The target is a DUF559 domain-containing protein from Bacteroidota, possibly a single domain of it. Its site combines a hydrophobic patch, an acidic cluster and an exposed tyrosine, spread over helices, strands and loops.

Target sequence: MLSVNSKLNHPIYHGAKAKTLSKAHDLRLDMTPMERVLWNELRNKKVLGYRFRRQHAISQFIVDFYCHEAKLVIEVDGGYHTIPDQKEYDEGRTAELENLGLKLIRFTNKEVELDIKKVINQITNYLQHFAPPKSSPVGRT

Starting binder, a three-helix minibinder: MREEFREMLIAMDFMLRRLRKKLPPEEYREYFKKFLRLRRAFFEEGGDYDPEEIRRLYREFMRLLRQ

The two are predicted to dock like this:
Amino acid sequence: MLSVNSKLNHPIYHGAKAKTLSKAHDLRLDMTPMERVLWNELRNKKVLGYRFRRQHAISQFIVDFYCHEAKLVIEVDGGYHTIPDQKEYDEGRTAELENLGLKLIRFTNKEVELDIKKVINQITNYLQHFAPPKSSPVGRT
Amino acid sequence: MREEFREMLIAMDFMLRRLRKKLPPEEYREYFKKFLRLRRAFFEEGGDYDPEEIRRLYREFMRLLRQ
Repeated sequence: MLSVNSKLNHPIYHGAKAKTLSKAHDLRLDMTPMERVLWNELRNKKVLGYRFRRQHAISQFIVDFYCHEAKLVIEVDGGYHTIPDQKEYDEGRTAELENLGLKLIRFTNKEVELDIKKVINQITNYLQHFAPPKSSPVGRT
Repeated sequence: MREEFREMLIAMDFMLRRLRKKLPPEEYREYFKKFLRLRRAFFEEGGDYDPEEIRRLYREFMRLLRQ
């Protein structure tokens, strides 16, 4: 018997609740232009065969992009504004995501717009160093 | 009931990242301050939160995103 709790406990959600998953779904179609540019490069496992999810619920947050295999969160234009209360809030958000064992990489809209190749290279470099290569033999001992 | 408002606050965090690009900076700042106060009351101050204010702000964010 499949229960709502067994689906909600799936590791890709890191404890997100059912209503968080529903609200994330309701918001998915409202990507910004630069999020759409980046998504077109990430989708369909186009970067080293890793699956990315867009507008993904994690814990108490909804993040722009998430790769579970690499424990990687990617956000466009996150955290660069300098309102004092905003900075403190963004730092706490980052700390909570990192406490879950996740890496957070942020790009500005300008970086995505002006040099998407460099953005993808940075993501590729992380993926190559974080997870074992897909072709690695199982049971190396 | 409490879970409903938790989910609204989580969604509002995401909606604010969209609104930052649509609203004049001063208007955005006022909405962010309201959000932050409500979130702190909910998560950090013993859960003494105002459900009607959360609903009202959530509906306001949804309205602003439709513009």

Structures and outcomes are all computed, with each change in binding reflecting how a structure prediction model rates the variant's interface.

Helix 1 of the binder lies across target K23, L27 and I62 and reaches the acidic E35, D64 and D77. Helix 2 covers target I83, D85, Q86 and Y89. Mutations always refer to the binder, and each variant is built on and compared with the running best.

A11E+F32R seems, in the prediction, to hurt binding badly, and is dropped. A11 rested against target K23, and F32 against target D85, Q86 and Y89. Both become long and charged, and the model can no longer place the binder reliably, so either could be responsible.

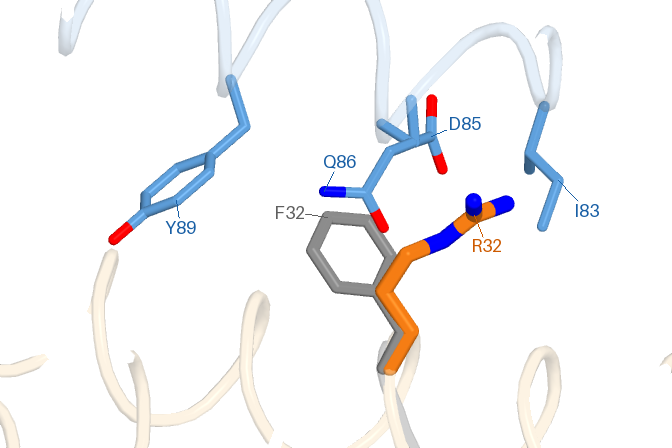
F32R near target D85, Q86 and Y89, overlaid on the earlier pose, with the old side chain gray, the new orange and target residues blue. These views use one predicted model apiece and draw its polar contacts as dashes; the text follows the consensus of the predictions, so the two can differ.

For E7P+F14Y, the computed binding is tighter, making this the running best. Y14 keeps the phenylalanine's packing on target L27, Q55 and I62, and its hydroxyl adds a hydrogen bond to Q55. P7 gives up the glutamate's hydrogen bonds to target T20, which binder I10 now touches. Either mutation may supply the gain.

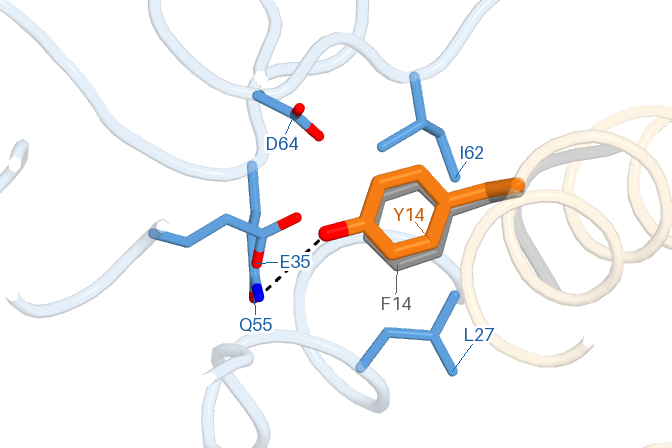
F14Y among target L27, Q55 and I62.

If I10T+P25E were made, binding would probably be about the same, so neither is kept. The smaller T10 loses target T20 and I62 but hydrogen-bonds to the Q60 backbone. E25 bonds to target T82, where proline had no steady contact. These changes may offset each other.

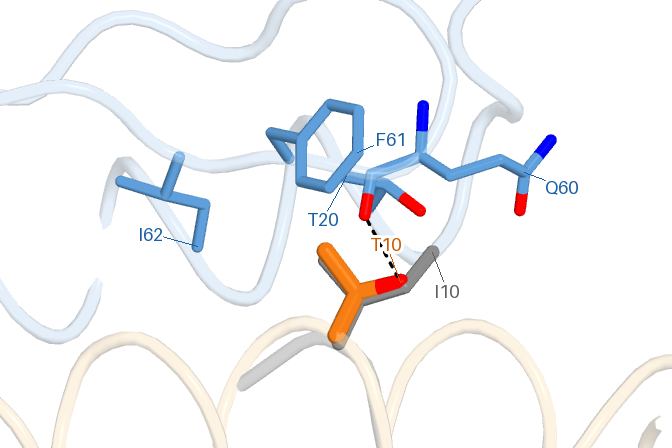
I10T beside target T20, Q60, F61 and I62.

Y14F+K21R+R59E+L65V appears to matter little for predicted binding and is set aside. F14 keeps its packing without the bond to target Q55, suggesting that this bond is dispensable or compensated here. R21 moves from target G78 to Y80 and N109. In helix 3, E59 stays clear of the target and V65 only grazes its D30.

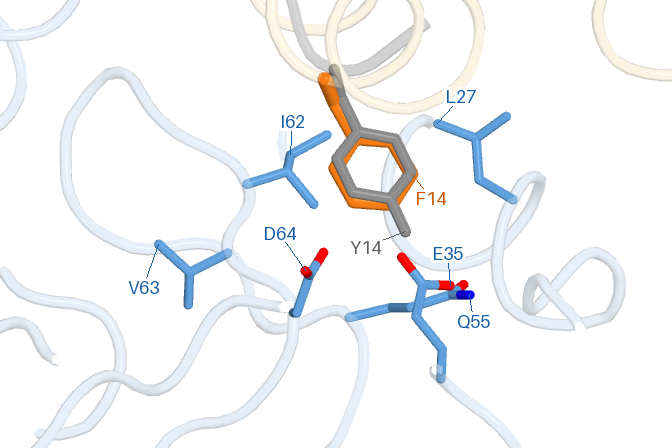
Y14F with target L27, Q55 and I62.

Modelling E4Y+A11W+F32D+L36K gives far weaker binding, and the running best stands. No dependable pose emerges. Tryptophan may crowd the spot where A11 met target K23, while D32 and K36 put charges where hydrophobic side chains covered target D85 and Y89. E4 had only brushed target K19.

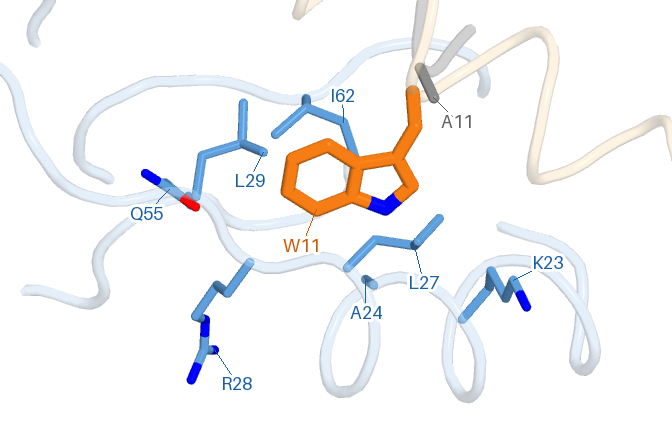
A11W near target K23, L27 and I62.

With I10L+K21Y+Y58E, binding would likely be compromised, so the variant is discarded. L10 keeps target T20 and Q60 but loses F61 and I62, suggesting that shape matters as well as hydrophobicity. E58 hardly reaches target K23, which Y58 both packed against and hydrogen-bonded. Y21 touches target G78, just as lysine did.

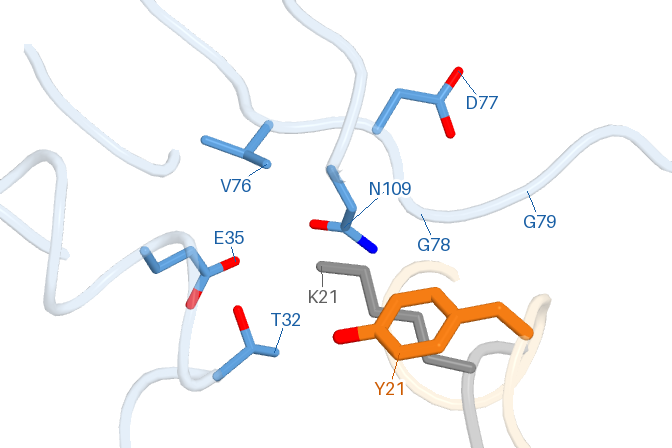
K21Y beside target D77, G78 and N109.

M15F+Y28W+Y58R+L65Y is predicted to hurt binding severely and is not retained. F15 packs better on target L27, and Y65 bonds to target D30. However, W28 loses the hydrogen bond to target Q86, and R58 brings a positive charge close to target K23. Salt bridges from binder D13, R17 and R20 to target R93, E75 and D90 also vanish, suggesting a wider disturbance.

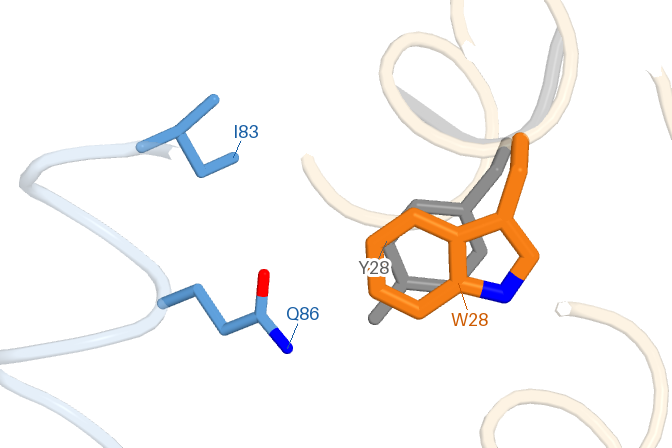
Y28W next to target I83 and Q86.

The calculation for A11G+Y14W points to weaker binding, and both are left behind. G11 lacks the methyl group that packed on target K23, and glycine tends to destabilize helices. W14 still covers target L27, Q55 and I62, but without the hydrogen bond to Q55.

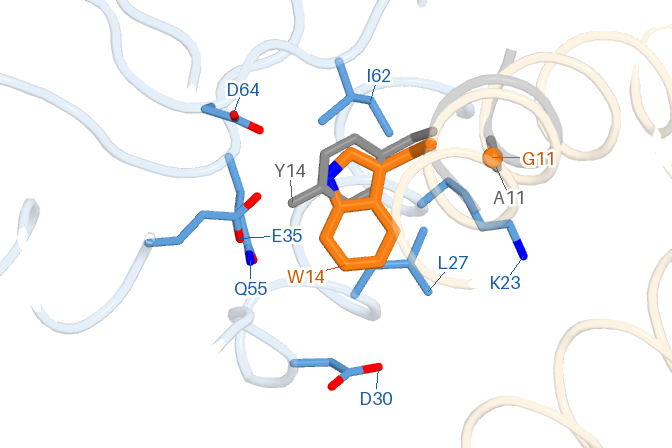
Y14W and A11G facing target K23, L27, Q55 and I62.

Were A11S+Y28Q+F32K+L36M made, binding would probably suffer greatly, so the running best remains. The mutations remove two rings facing target Q86 and alter the side chains against target K23 and Y89. The binder's position becomes uncertain, as in the earlier variants changing both A11 and F32, leaving no new contacts to interpret.

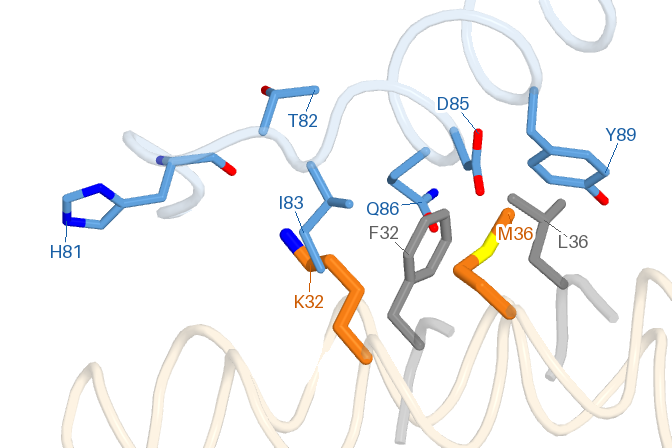
F32K and L36M near target D85, Q86 and Y89.

R18K+F32L seems to hurt binding in the model and is rejected. K18 exchanges the arginine's contacts with target D30, M31 and T32 for salt bridges to E35 and D64. L32 still touches target D85 and Q86 but no longer Y89. Losing that aromatic contact is a plausible cause, though it is not tested alone.

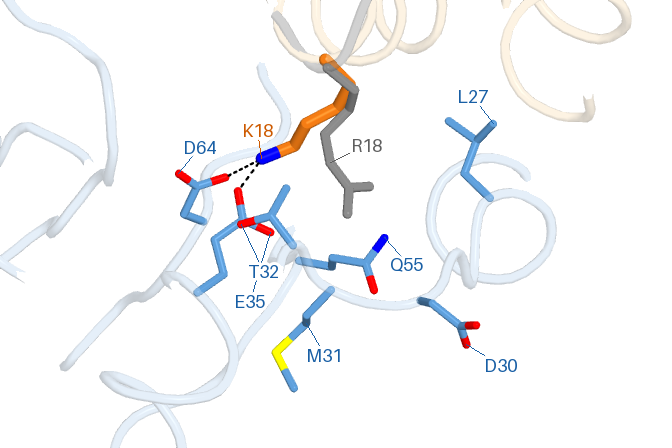
R18K among target D30, T32, E35 and D64.

Computed binding is tighter for K21D+P25E+K33Y, which becomes the running best. Where lysine only packed on target G78, D21 hydrogen-bonds to its backbone and to target N109. E25 bonds to target T82. Y33, replacing a lysine with no steady contact, packs on target I83 and D85 and bonds to D85. P25E brought no net gain alongside I10T, so the other two may matter more.

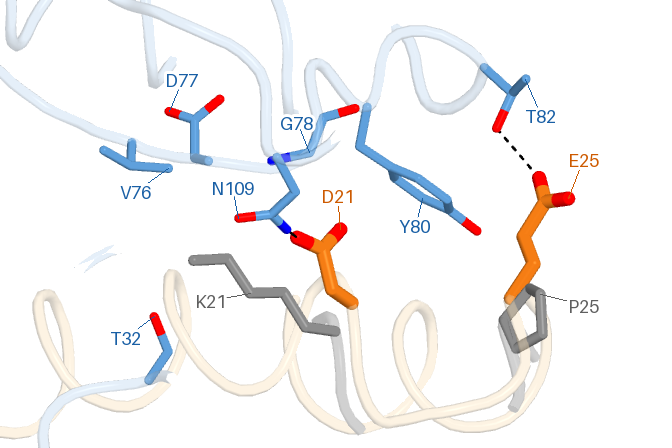
K21D and P25E by target G78, T82 and N109.

Introducing E3Y+R20W+Y28Q would be expected to weaken binding, and none is carried forward. W20 packs on target I83 and Q86 but cannot replace the arginine's salt bridge to D90. Q28 loses the tyrosine's packing and hydrogen bond at target Q86. Y3 settles against target K19, apparently too little to compensate.

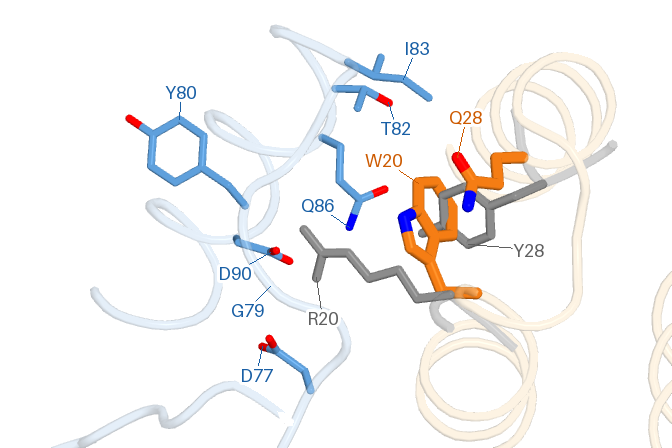
R20W and Y28Q near target I83, Q86 and D90.

P7A+R18K+R29E+D48E is predicted to help binding and takes over as the running best. R18 bonded to the target D30 backbone, whereas K18 forms salt bridges with target E35, D64 and D77 and bonds to the V76 backbone. Its compact charged tip seems suited to this cluster, which also points toward F32L as the earlier liability. Binder Y14 gains a bond to target E35. A7 and E29 keep the existing contacts with target K19 and I83, and E48 makes none.

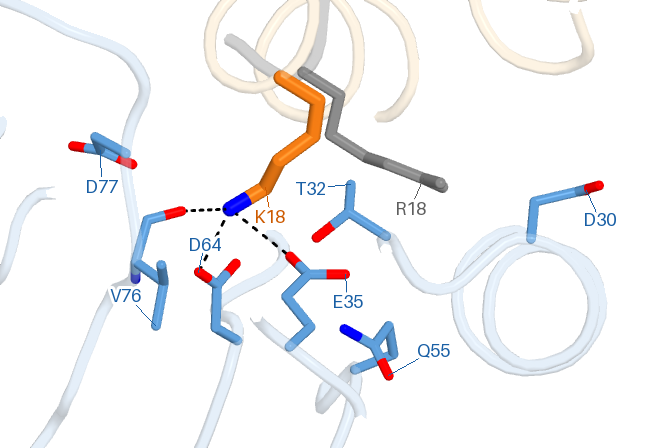
R18K with target E35, D64, V76 and D77.

A7E+R20H+Y33K yields weaker computed binding and is dropped. E7 restores the hydrogen bonds to target T20, but binder I10 loses its contact there. H20 holds target H81 without the salt bridge to D90, and K33 lets go of target I83 and D85. Binder R17 shifts toward target D90, leaving D64 and the I62 backbone.

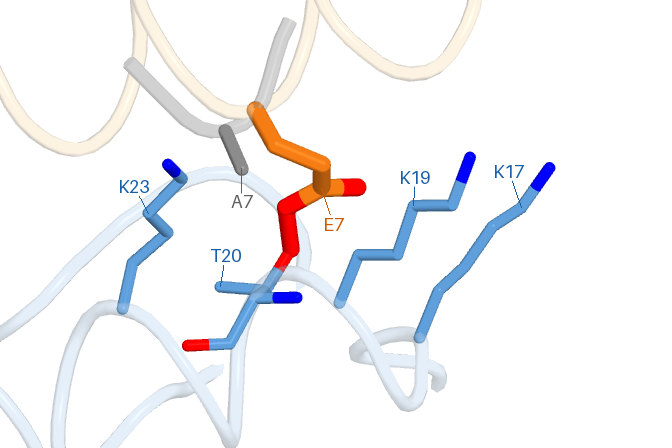
A7E beside target K19, T20 and K23.

If R6K+R39E were made, binding would probably be compromised, so the running best is unchanged. K6 packs on target Q60, which arginine only skimmed, and E39 keeps both the packing and hydrogen bond to target Y89. These contacts do not explain the loss.

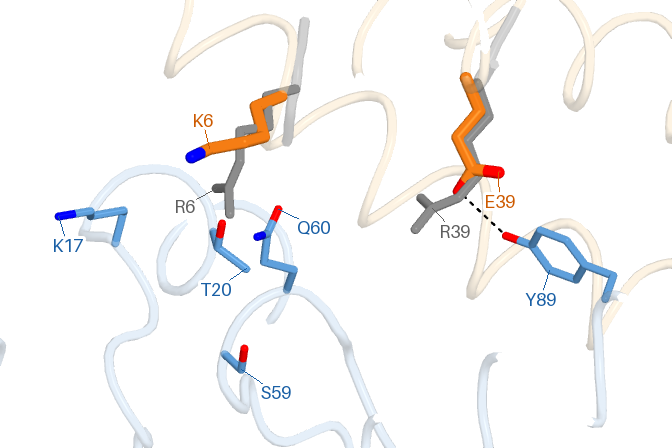
R39E and R6K with target Q60 and Y89.

D13R+E25K+R39M appears to hurt predicted binding and is not kept. R13 still bonds to target Y89, but its reversed charge forfeits the salt bridge to target R93. M39 loses target Y89 altogether. K25 bonds to the target T82 backbone and packs on I83, so it seems the least likely culprit.

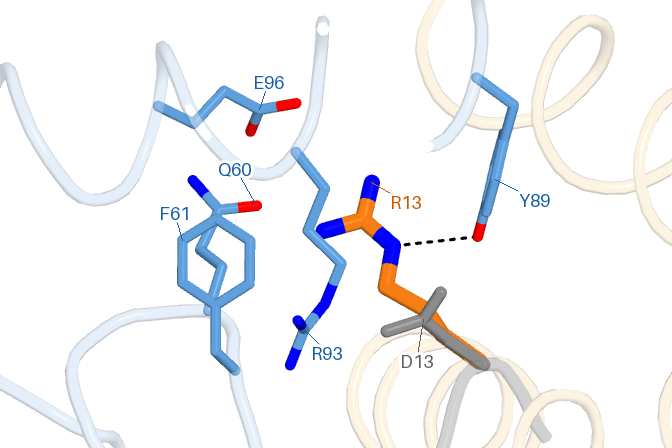
D13R near target F61, Y89 and R93.

The best design overall comes from the P7A+R18K+R29E+D48E variant and also carries F14Y, K21D, P25E and K33Y. It has a confidently modelled interface and is predicted to bind far better than the start.

Final binder: MREEFRAMLIAMDYMLRKLRDKLPEEEYEEYFYKFLRLRRAFFEEGGEYDPEEIRRLYREFMRLLRQ

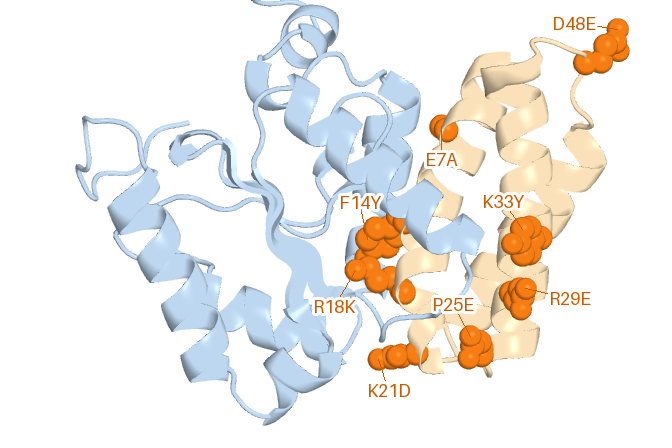
The final complex, target pale blue and binder pale orange, with side chains that differ from the start as orange spheres.

The predictions favor a snug hydrophobic core ringed by matched polar contacts, although no variant isolates a single mutation. On helix 1, they favor alanine at 7 and 11, a beta-branched residue at 10 against target Q60 and F61, and tyrosine or phenylalanine at 14 over target L27 and I62. Binder R17 and K18 serve the target's acidic cluster, R20 pairs with target D90, D13 with target R93, and D21 bonds to target N109.

On helix 2, they favor aromatics at 28, 32 and 33 along target I83, D85, Q86 and Y89, with R39 also on Y89. Helix 3 contributes Y58 against target K23. Every variant replacing binder A11, R20, Y28, F32, R39 or Y58 is predicted to bind more weakly. Above all, the predictions argue against changing 11 and 32 together, and against placing positive charge beside target K23 or R93.